Q: The target is a HIT domain-containing protein from Betaproteobacteria, and the binder is a nanobody.

Target sequence: MLDRRITVPQGYAERGCVLVSYRLPLLKHCFVLCSDAEGLDAAGQIELMSFFLLEAQRLALASVGDPQAFMLIHSGESVRKRASWHLHVFVVQRRWQKAWVYSVLGIKNLVLAGYTAVRGRTRKPAVDSPSTSTG

Starting nanobody: QVQLQESGGGLVQPGGSLRLSCAASGTTIRLIIVGWYRQAPGKERELVASITEDGLTFYAESVEGRFTISRDNVKNTLYLQMNSLKPEDTAMYYCRDATSGSWGQGTQVTVSS

Modelled complex:
């Protein structure tokens, strides 16, 4: 478990966005750029991604002094747990940090593969007890 | 043209405090990403602290909890409050407008008994 901080930087509120800041072991500057928007058409998705790309560069510049020191991870709706749009930003300066990000995400995905519970997507059989929990 | 003038450096004993100032002209501090970097002899320049136009702050791990970045938008001046100074904080400290890439001339901080 890591400390999380939620803020609403300039320009976020009118887009329904928040910034989640946290740390991973060995990686101090990690973010999730979250939007409450759902059902965006292609133009809306492009606009939001363009804004988030600029934000990723701004966060990298502010945190480590290099606007190109980032990795972005975004999953399409079919493979993410939440319907809302979100983008993971990892500020990385060295190749080993990039490898570490992939390792952490790989471990997380393996752990989550043991669970099938999702907010509002949990299916419940008619009579038996579900054996699920979410983490 | 952007001009950044640092001041407030000096000689201080370990455990002491200093407050650095960076007076800016040719730019408006509340509208840019601005920060403090330092360079010790024989080492590369490193980011010490920064503040974004909307007030997000970032610190190097080595100074977190001891240094505080702030700004005065009326005076158009950036500050670095340095507490609990250690000999390893000895360096030339530079103000940087990260948005334009401009640097100040630097102010020397020396922590020695």
């Amino acid at each position: 478990m890591l400390d999380r901080r939620i803020t609403v930087p300039q320009g976020y509120a009118e887009r329904g966005c928040v910034l989640v800041s946290y740390r991973l072991p060995l990686l101090k500057h990690c973010f999730v750029l979250c939007s409450d928007a759902e059902g965006l058409d292609a133009a809306g998705q492009i606009e939001l991604m363009s804004f988030f790309l600029l934000e990723a560069q701004r966060l990298a510049l502010a945190s480590v002094g290099d606007p190109q020191a980032f990795m972005l991870i975004h999953s399409g709706e079919s493979v993410r747990k939440r319907a809302s749009w979100h983008l993971h930003v990892f500020v990385v300066q060295r190749r080993w940090q990039k490898a570490w990000v992939y390792s952490v995400l790989g471990i997380k995905n393996l752990v989550l593969a043991g669970y099938t519970a999702v907010r509002g997507r949990t299916r419940k059989p008619a009579v038996d007890s579900p054996s699920t929990s979410t983490g | 043209q952007v001009q950044l003038q640092e001041s407030g450096g000096g000689l201080v004993q370990p455990g002491g405090s200093l407050r650095l100032s960076c007076a800016a002209s040719g730019t408006t501090i509340r509208l840019i990403i601005v920060g403090w970097y330092r360079q010790a002899p024989g080492k590369e320049r490193e980011l010490v602290a920064s503040i974004t136009e909307d007030g997000l702050t970032f610190y190097a791990e080595s100074v977190e909890g001891r240094f505080t970045i702030s700004r005065d938008n009326v005076k158009n001046t950036l500050y670095l409050q340095m507490n609990s100074l250690k000999p390893e904080d000895t360096a030339m400290y530079y103000c940087r407008d990260a948005t334009s890439g401009s640097w100040g001339q630097g102010t020397q901080v020396t922590v020695s008994s």

How does the starting design sit?

A: Mainly against a target helix. With sequential rather than antibody numbering, binder Ile33, Leu47, Ser50, Phe58 and Ala98 meet the target between Arg58 and Val64. In the binder's CDR2 loop, Glu53 and Asp54 form salt bridges with target Arg58, while Leu56 touches target Thr7. Binder Tyr59 and Glu64 engage target Lys28. All structures and outcomes here are model predictions, untested by experiment.

Q: What do F58Y in CDR2 and A98L in CDR3 do together?

A: The design is inferior by the score. Binder Tyr58 keeps phenylalanine's contacts with target Phe31, Ala62 and Ser63 but loses His29, while binder Leu98 touches target Leu61 as alanine does. The added hydroxyl may fit poorly, though this pair cannot separate the mutations.

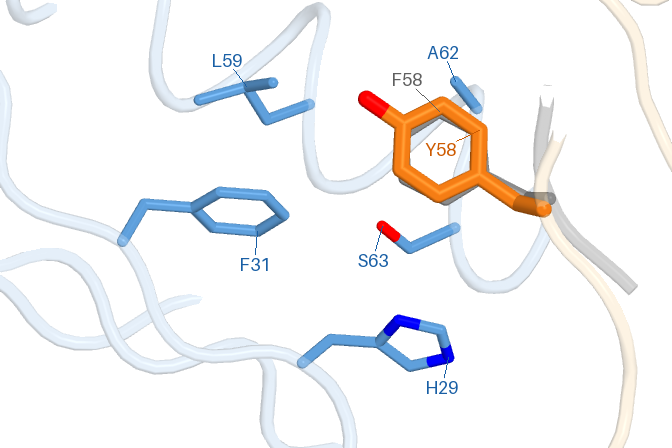
F58Y near target His29, Phe31, Ala62 and Ser63, with the old side chain gray, the new orange and the target blue. Each close-up shows one of several predicted models, with close polar atoms joined by dashes; the text goes by what most predictions agree on, which may be fewer bonds.

Q: And F58Y with I33R in CDR1?

A: This is expected to be a much weaker binder, with no reliable placement on the target. In the parent sequence, Ile33 lies against target Arg58, Leu61 and Ala62. An arginine there would bring positive charge to a partly nonpolar, already positive patch, possibly compounding any cost of F58Y.

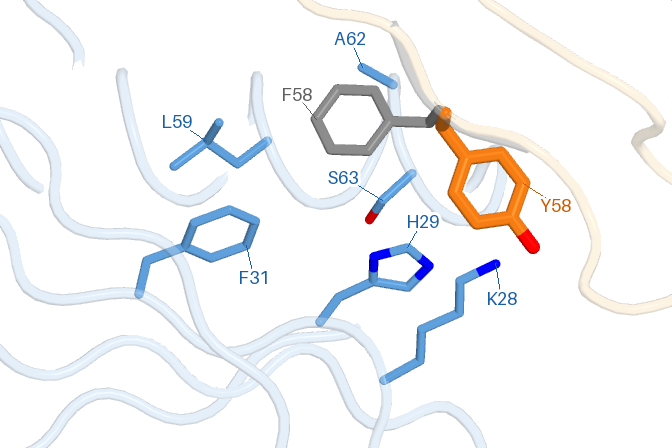
F58Y overlaid on the parent pose, near target His29 and Phe31.

Q: What about L31R in CDR1 with E53P in CDR2?

A: It is far inferior by the score, and its pose is uncertain. Binder Leu31 has no steady contact to lose, whereas proline cannot keep Glu53's salt bridge to target Arg58. Either mutation could be responsible.

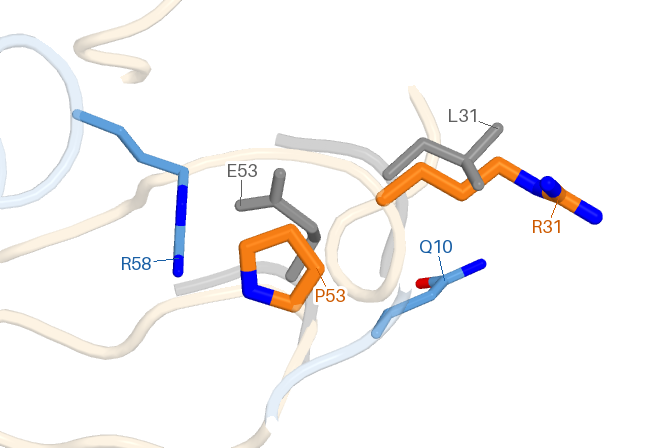
E53P and L31R with target Gln10 and Arg58.

Q: How do T52N and D54N, both in CDR2, fare?

A: The modelled interface deteriorates sharply, leaving no dependable pose. Binder Thr52 only grazes target Arg58 and Ala62, but binder Asp54 touches Pro9, hydrogen-bonds to the Gln10 backbone and pairs with Arg58. Asparagine keeps roughly aspartate's shape without its charge, a plausible cost, though T52N may contribute.

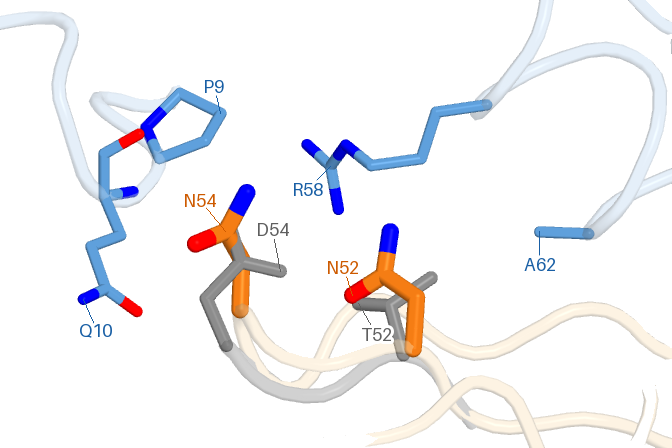
D54N and T52N overlaid on the parent pose, near target Pro9, Gln10, Arg58 and Ala62.

Q: What happens with L31Q in CDR1 and T57I in CDR2?

A: The design is expected to be a stronger binder and becomes the parent sequence. Neither position contacts the target steadily before or after, so direct contacts do not explain the gain. In this model, neighbouring binder Leu56 rests on target Pro9 and Leu19 instead of Thr7.

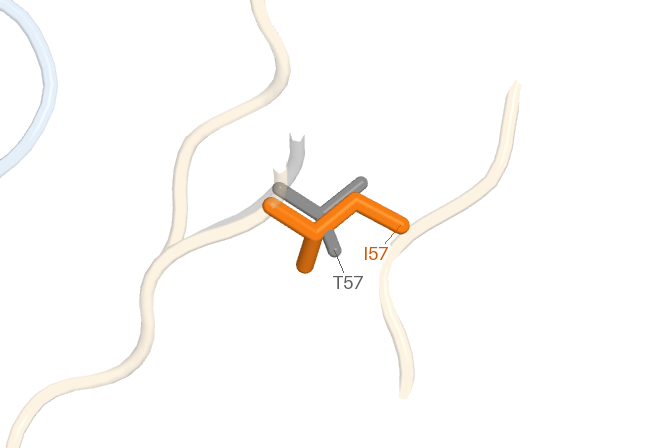
T57I, with no target residue close enough to draw.

Q: On that background, what do T52K and L56Y do?

A: The result is far inferior by the score and has no trustworthy pose. Lysine would put a long, positive side chain near target Arg58, and tyrosine may be too bulky where leucine meets target Pro9 and Leu19. Their separate costs are unknown.

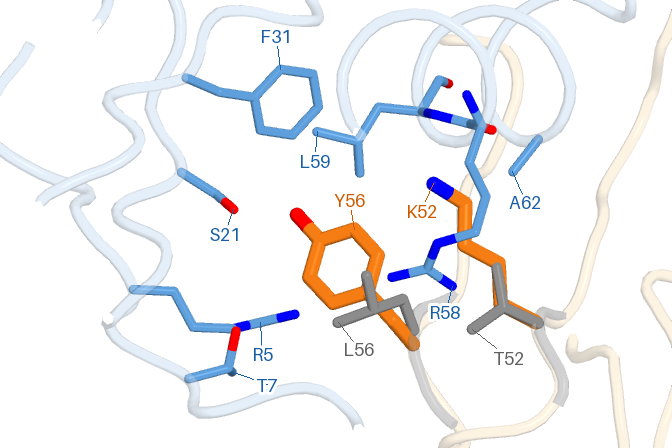
L56Y and T52K overlaid on the parent pose, near target Thr7, Phe31, Arg58 and Ala62.

Q: And F58I alone?

A: Predicted binding is much weaker, and the nanobody finds no clear position. Binder Phe58 sits among target His29, Phe31, Ala62 and Ser63. Isoleucine is also hydrophobic, so the loss suggests that this site needs the reach and flat face of the ring.

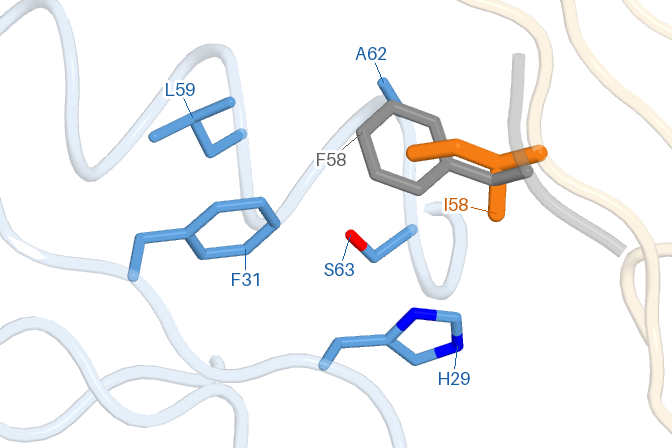
F58I beside target His29, Phe31, Ala62 and Ser63.

Q: What does A98L do by itself?

A: The modelled interface improves, and Leu98 joins the parent sequence. Both alanine and leucine touch target Leu61, but the larger side chain probably covers that nonpolar surface better. This points to F58Y as the liability in their earlier pairing, although the background differs.

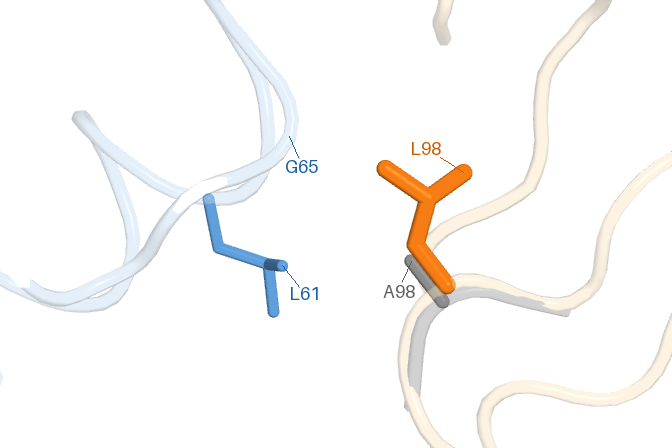
A98L beside target Leu61 and Gly65.

Q: How about S50K with Y59H, both in CDR2?

A: By the score the design is far inferior, and its placement is unresolved. Binder Ser50 hydrogen-bonds to the backbone of target Ala62, where lysine may not fit. Binder Tyr59 bonds to target Lys28 through its own backbone, which histidine could also do, so S50K is the likelier cause, though unproven.

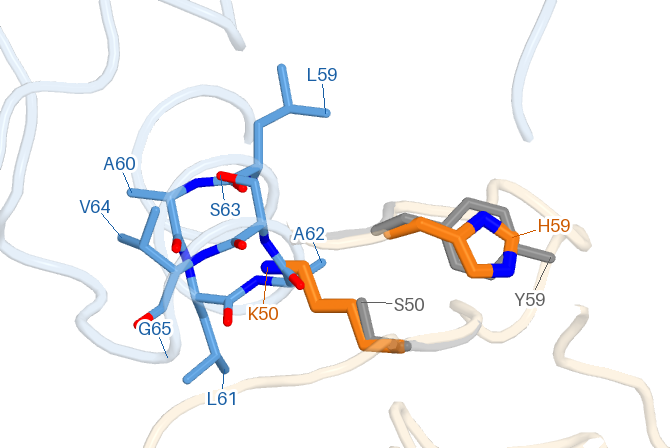
Y59H and S50K overlaid on the parent pose, along target Leu59 to Gly65.

Q: What about E53P on its own?

A: It is about level by the score, and the parent sequence keeps Glu53. Proline gives up the salt bridge to target Arg58 and makes no steady contact, so that bridge appears dispensable. This also casts suspicion on L31R in the earlier pair.

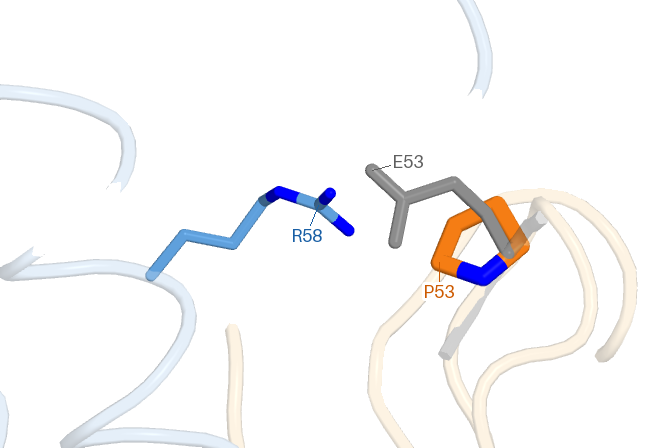
E53P beside target Arg58.

Q: What follows from L56D?

A: A much weaker binder is expected, with no convincing pose. Binder Leu56 lies against target Pro9 and Leu19, nonpolar neighbours that would probably offer a carboxylate nothing in return for the water it sheds.

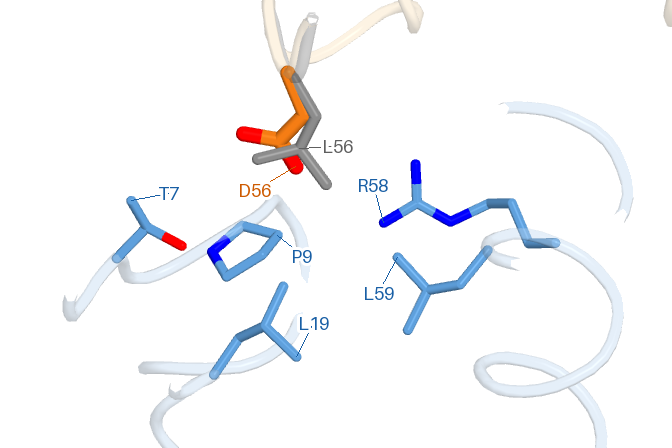
L56D overlaid on the parent pose, near target Pro9, Leu19 and Leu59.

Q: And T52H?

A: The modelled interface deteriorates severely, and no reliable arrangement emerges. Although binder Thr52 only brushes target Arg58 and Ala62, it may occupy a space too tight for a ring, or help shape CDR2. A lightly contacting residue is not necessarily free to change.

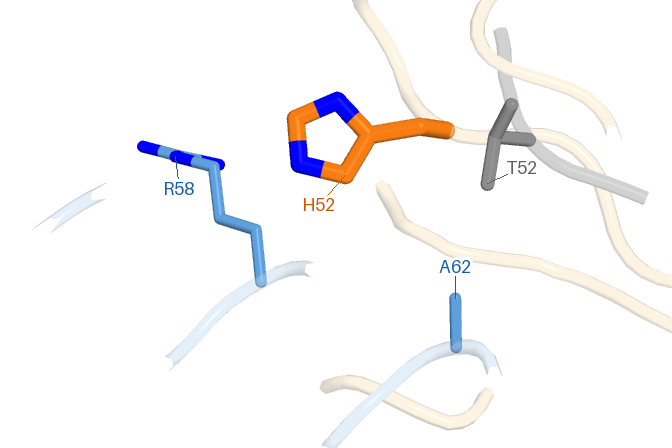
T52H beside target Arg58 and Ala62.

Q: How does L56M compare?

A: Predicted binding is about unchanged, so the parent sequence retains leucine. Methionine leans on target Leu59 in place of Pro9 and Leu19. Set against aspartate, this suggests that the site accepts a flexible nonpolar chain even when its partners shift.

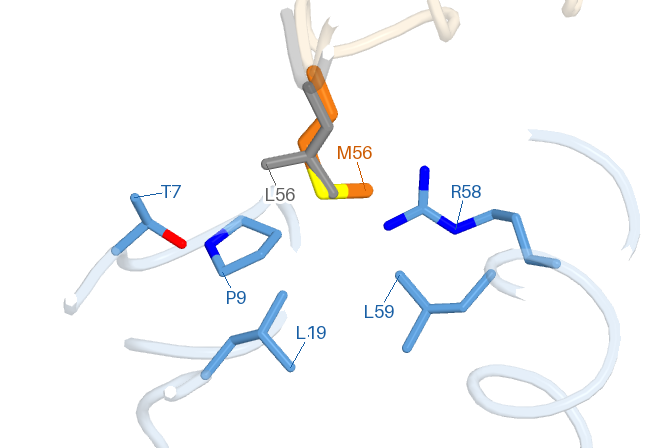
L56M among target Pro9, Leu19 and Leu59.

Q: What do I33K and D54W do?

A: They make the design far inferior by the score, with no settled pose. Lysine puts a charge where isoleucine covers target Leu61 and Ala62. Tryptophan removes the acid that pairs with target Arg58 and adds bulk near Pro9 and Gln10. Either could be enough.

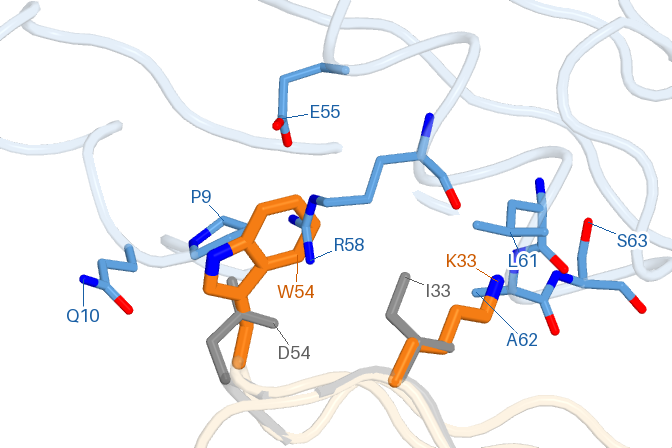
D54W and I33K overlaid on the parent pose, near target Pro9, Gln10, Arg58 and Leu61.

Q: What about S50T with D54A?

A: The modelled interface deteriorates greatly. Binder Thr50 keeps the hydrogen bond to target Ala62 and also nestles against it. Binder Ala54 has a backbone-to-backbone bond with target Gln10, but loses the Arg58 salt bridge and the packing on Pro9 and Gln10. A new bond from binder Arg30 to target Gln10 does not compensate. The contacts implicate D54A, though it is not isolated.

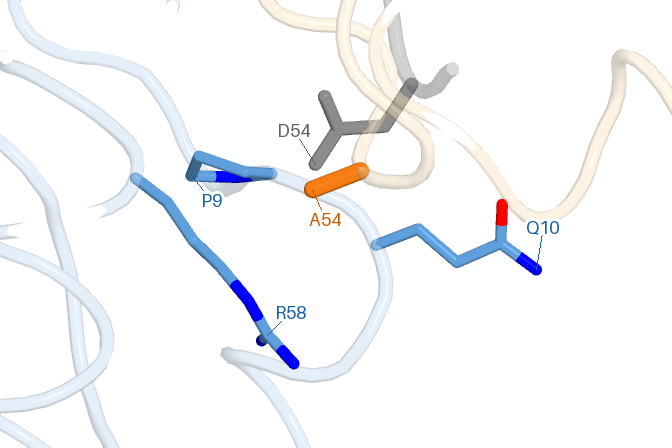
D54A beside target Pro9, Gln10 and Arg58.

Q: And E53H with L56G?

A: This is expected to be a far weaker binder, and it cannot be placed with confidence. Histidine gives up the salt bridge to target Arg58, a loss tolerated with proline. Glycine is therefore more suspect, since it leaves no side chain for target Pro9 and Leu19 and may loosen the loop.

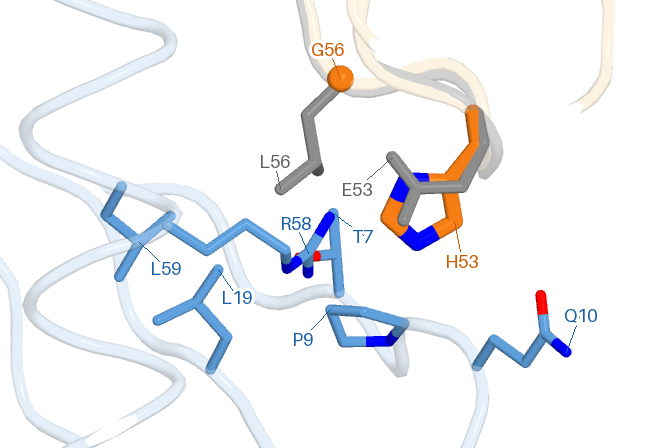
L56G and E53H overlaid on the parent pose, near target Pro9, Leu19 and Arg58.

Q: How do D54Q and L98A fare?

A: The design is far inferior by the score and lacks a credible pose. L98A undoes the favorable mutation beside target Leu61, while glutamine is longer than aspartate and offers target Arg58 no charge. Both probably contribute.

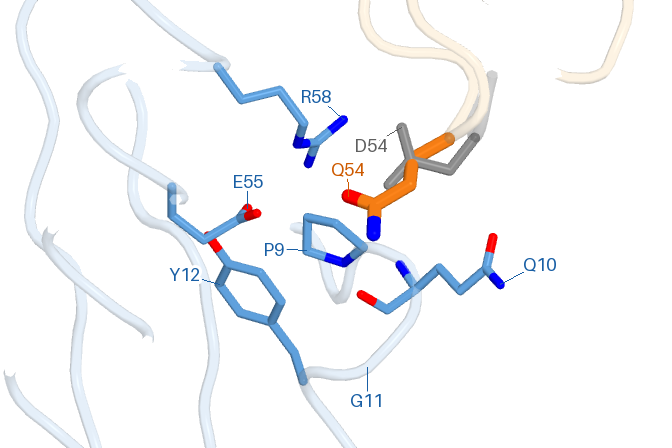
D54Q overlaid on the parent pose, near target Pro9, Gln10 and Arg58.

Q: Which design is best overall?

A: The one carrying L31Q, T57I and A98L. It is expected to be a much stronger binder than the start, though its interface is predicted with only moderate confidence.

Final sequence: QVQLQESGGGLVQPGGSLRLSCAASGTTIRQIIVGWYRQAPGKERELVASITEDGLIFYAESVEGRFTISRDNVKNTLYLQMNSLKPEDTAMYYCRDLTSGSWGQGTQVTVSS

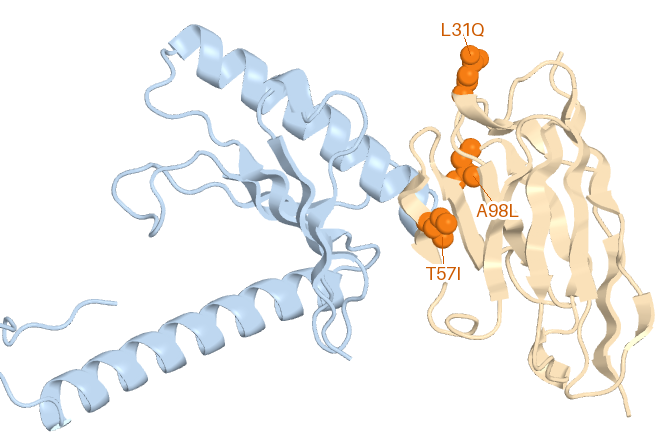
The final complex, with the target pale blue, the binder pale orange and the mutated side chains as orange spheres.

Q: What does this target want from a binder?

A: The predictions favor nonpolar cover on and beside its helix: binder Phe58 against target His29, Phe31, Ala62 and Ser63, binder Ile33 and Leu98 on target Leu61, and leucine or methionine at binder position 56. They also favor a small Ser50 bonding to the backbone of target Ala62, and Asp54 paired with target Arg58, although both binder residues are only ever changed alongside others. Framework Glu61 and Glu64 face target Arg23, with Glu64 also reaching Lys28, but their importance is untested. Binder Gln31 and Ile57 are favored as a pair without steady contacts, and Glu53 appears replaceable.

The predictions disfavor isoleucine at binder position 58, aspartate at 56 and histidine at 52. Less directly, they argue against tyrosine at 58, positive charge at 31, 33, 50 or 52, and removing the acid at 54.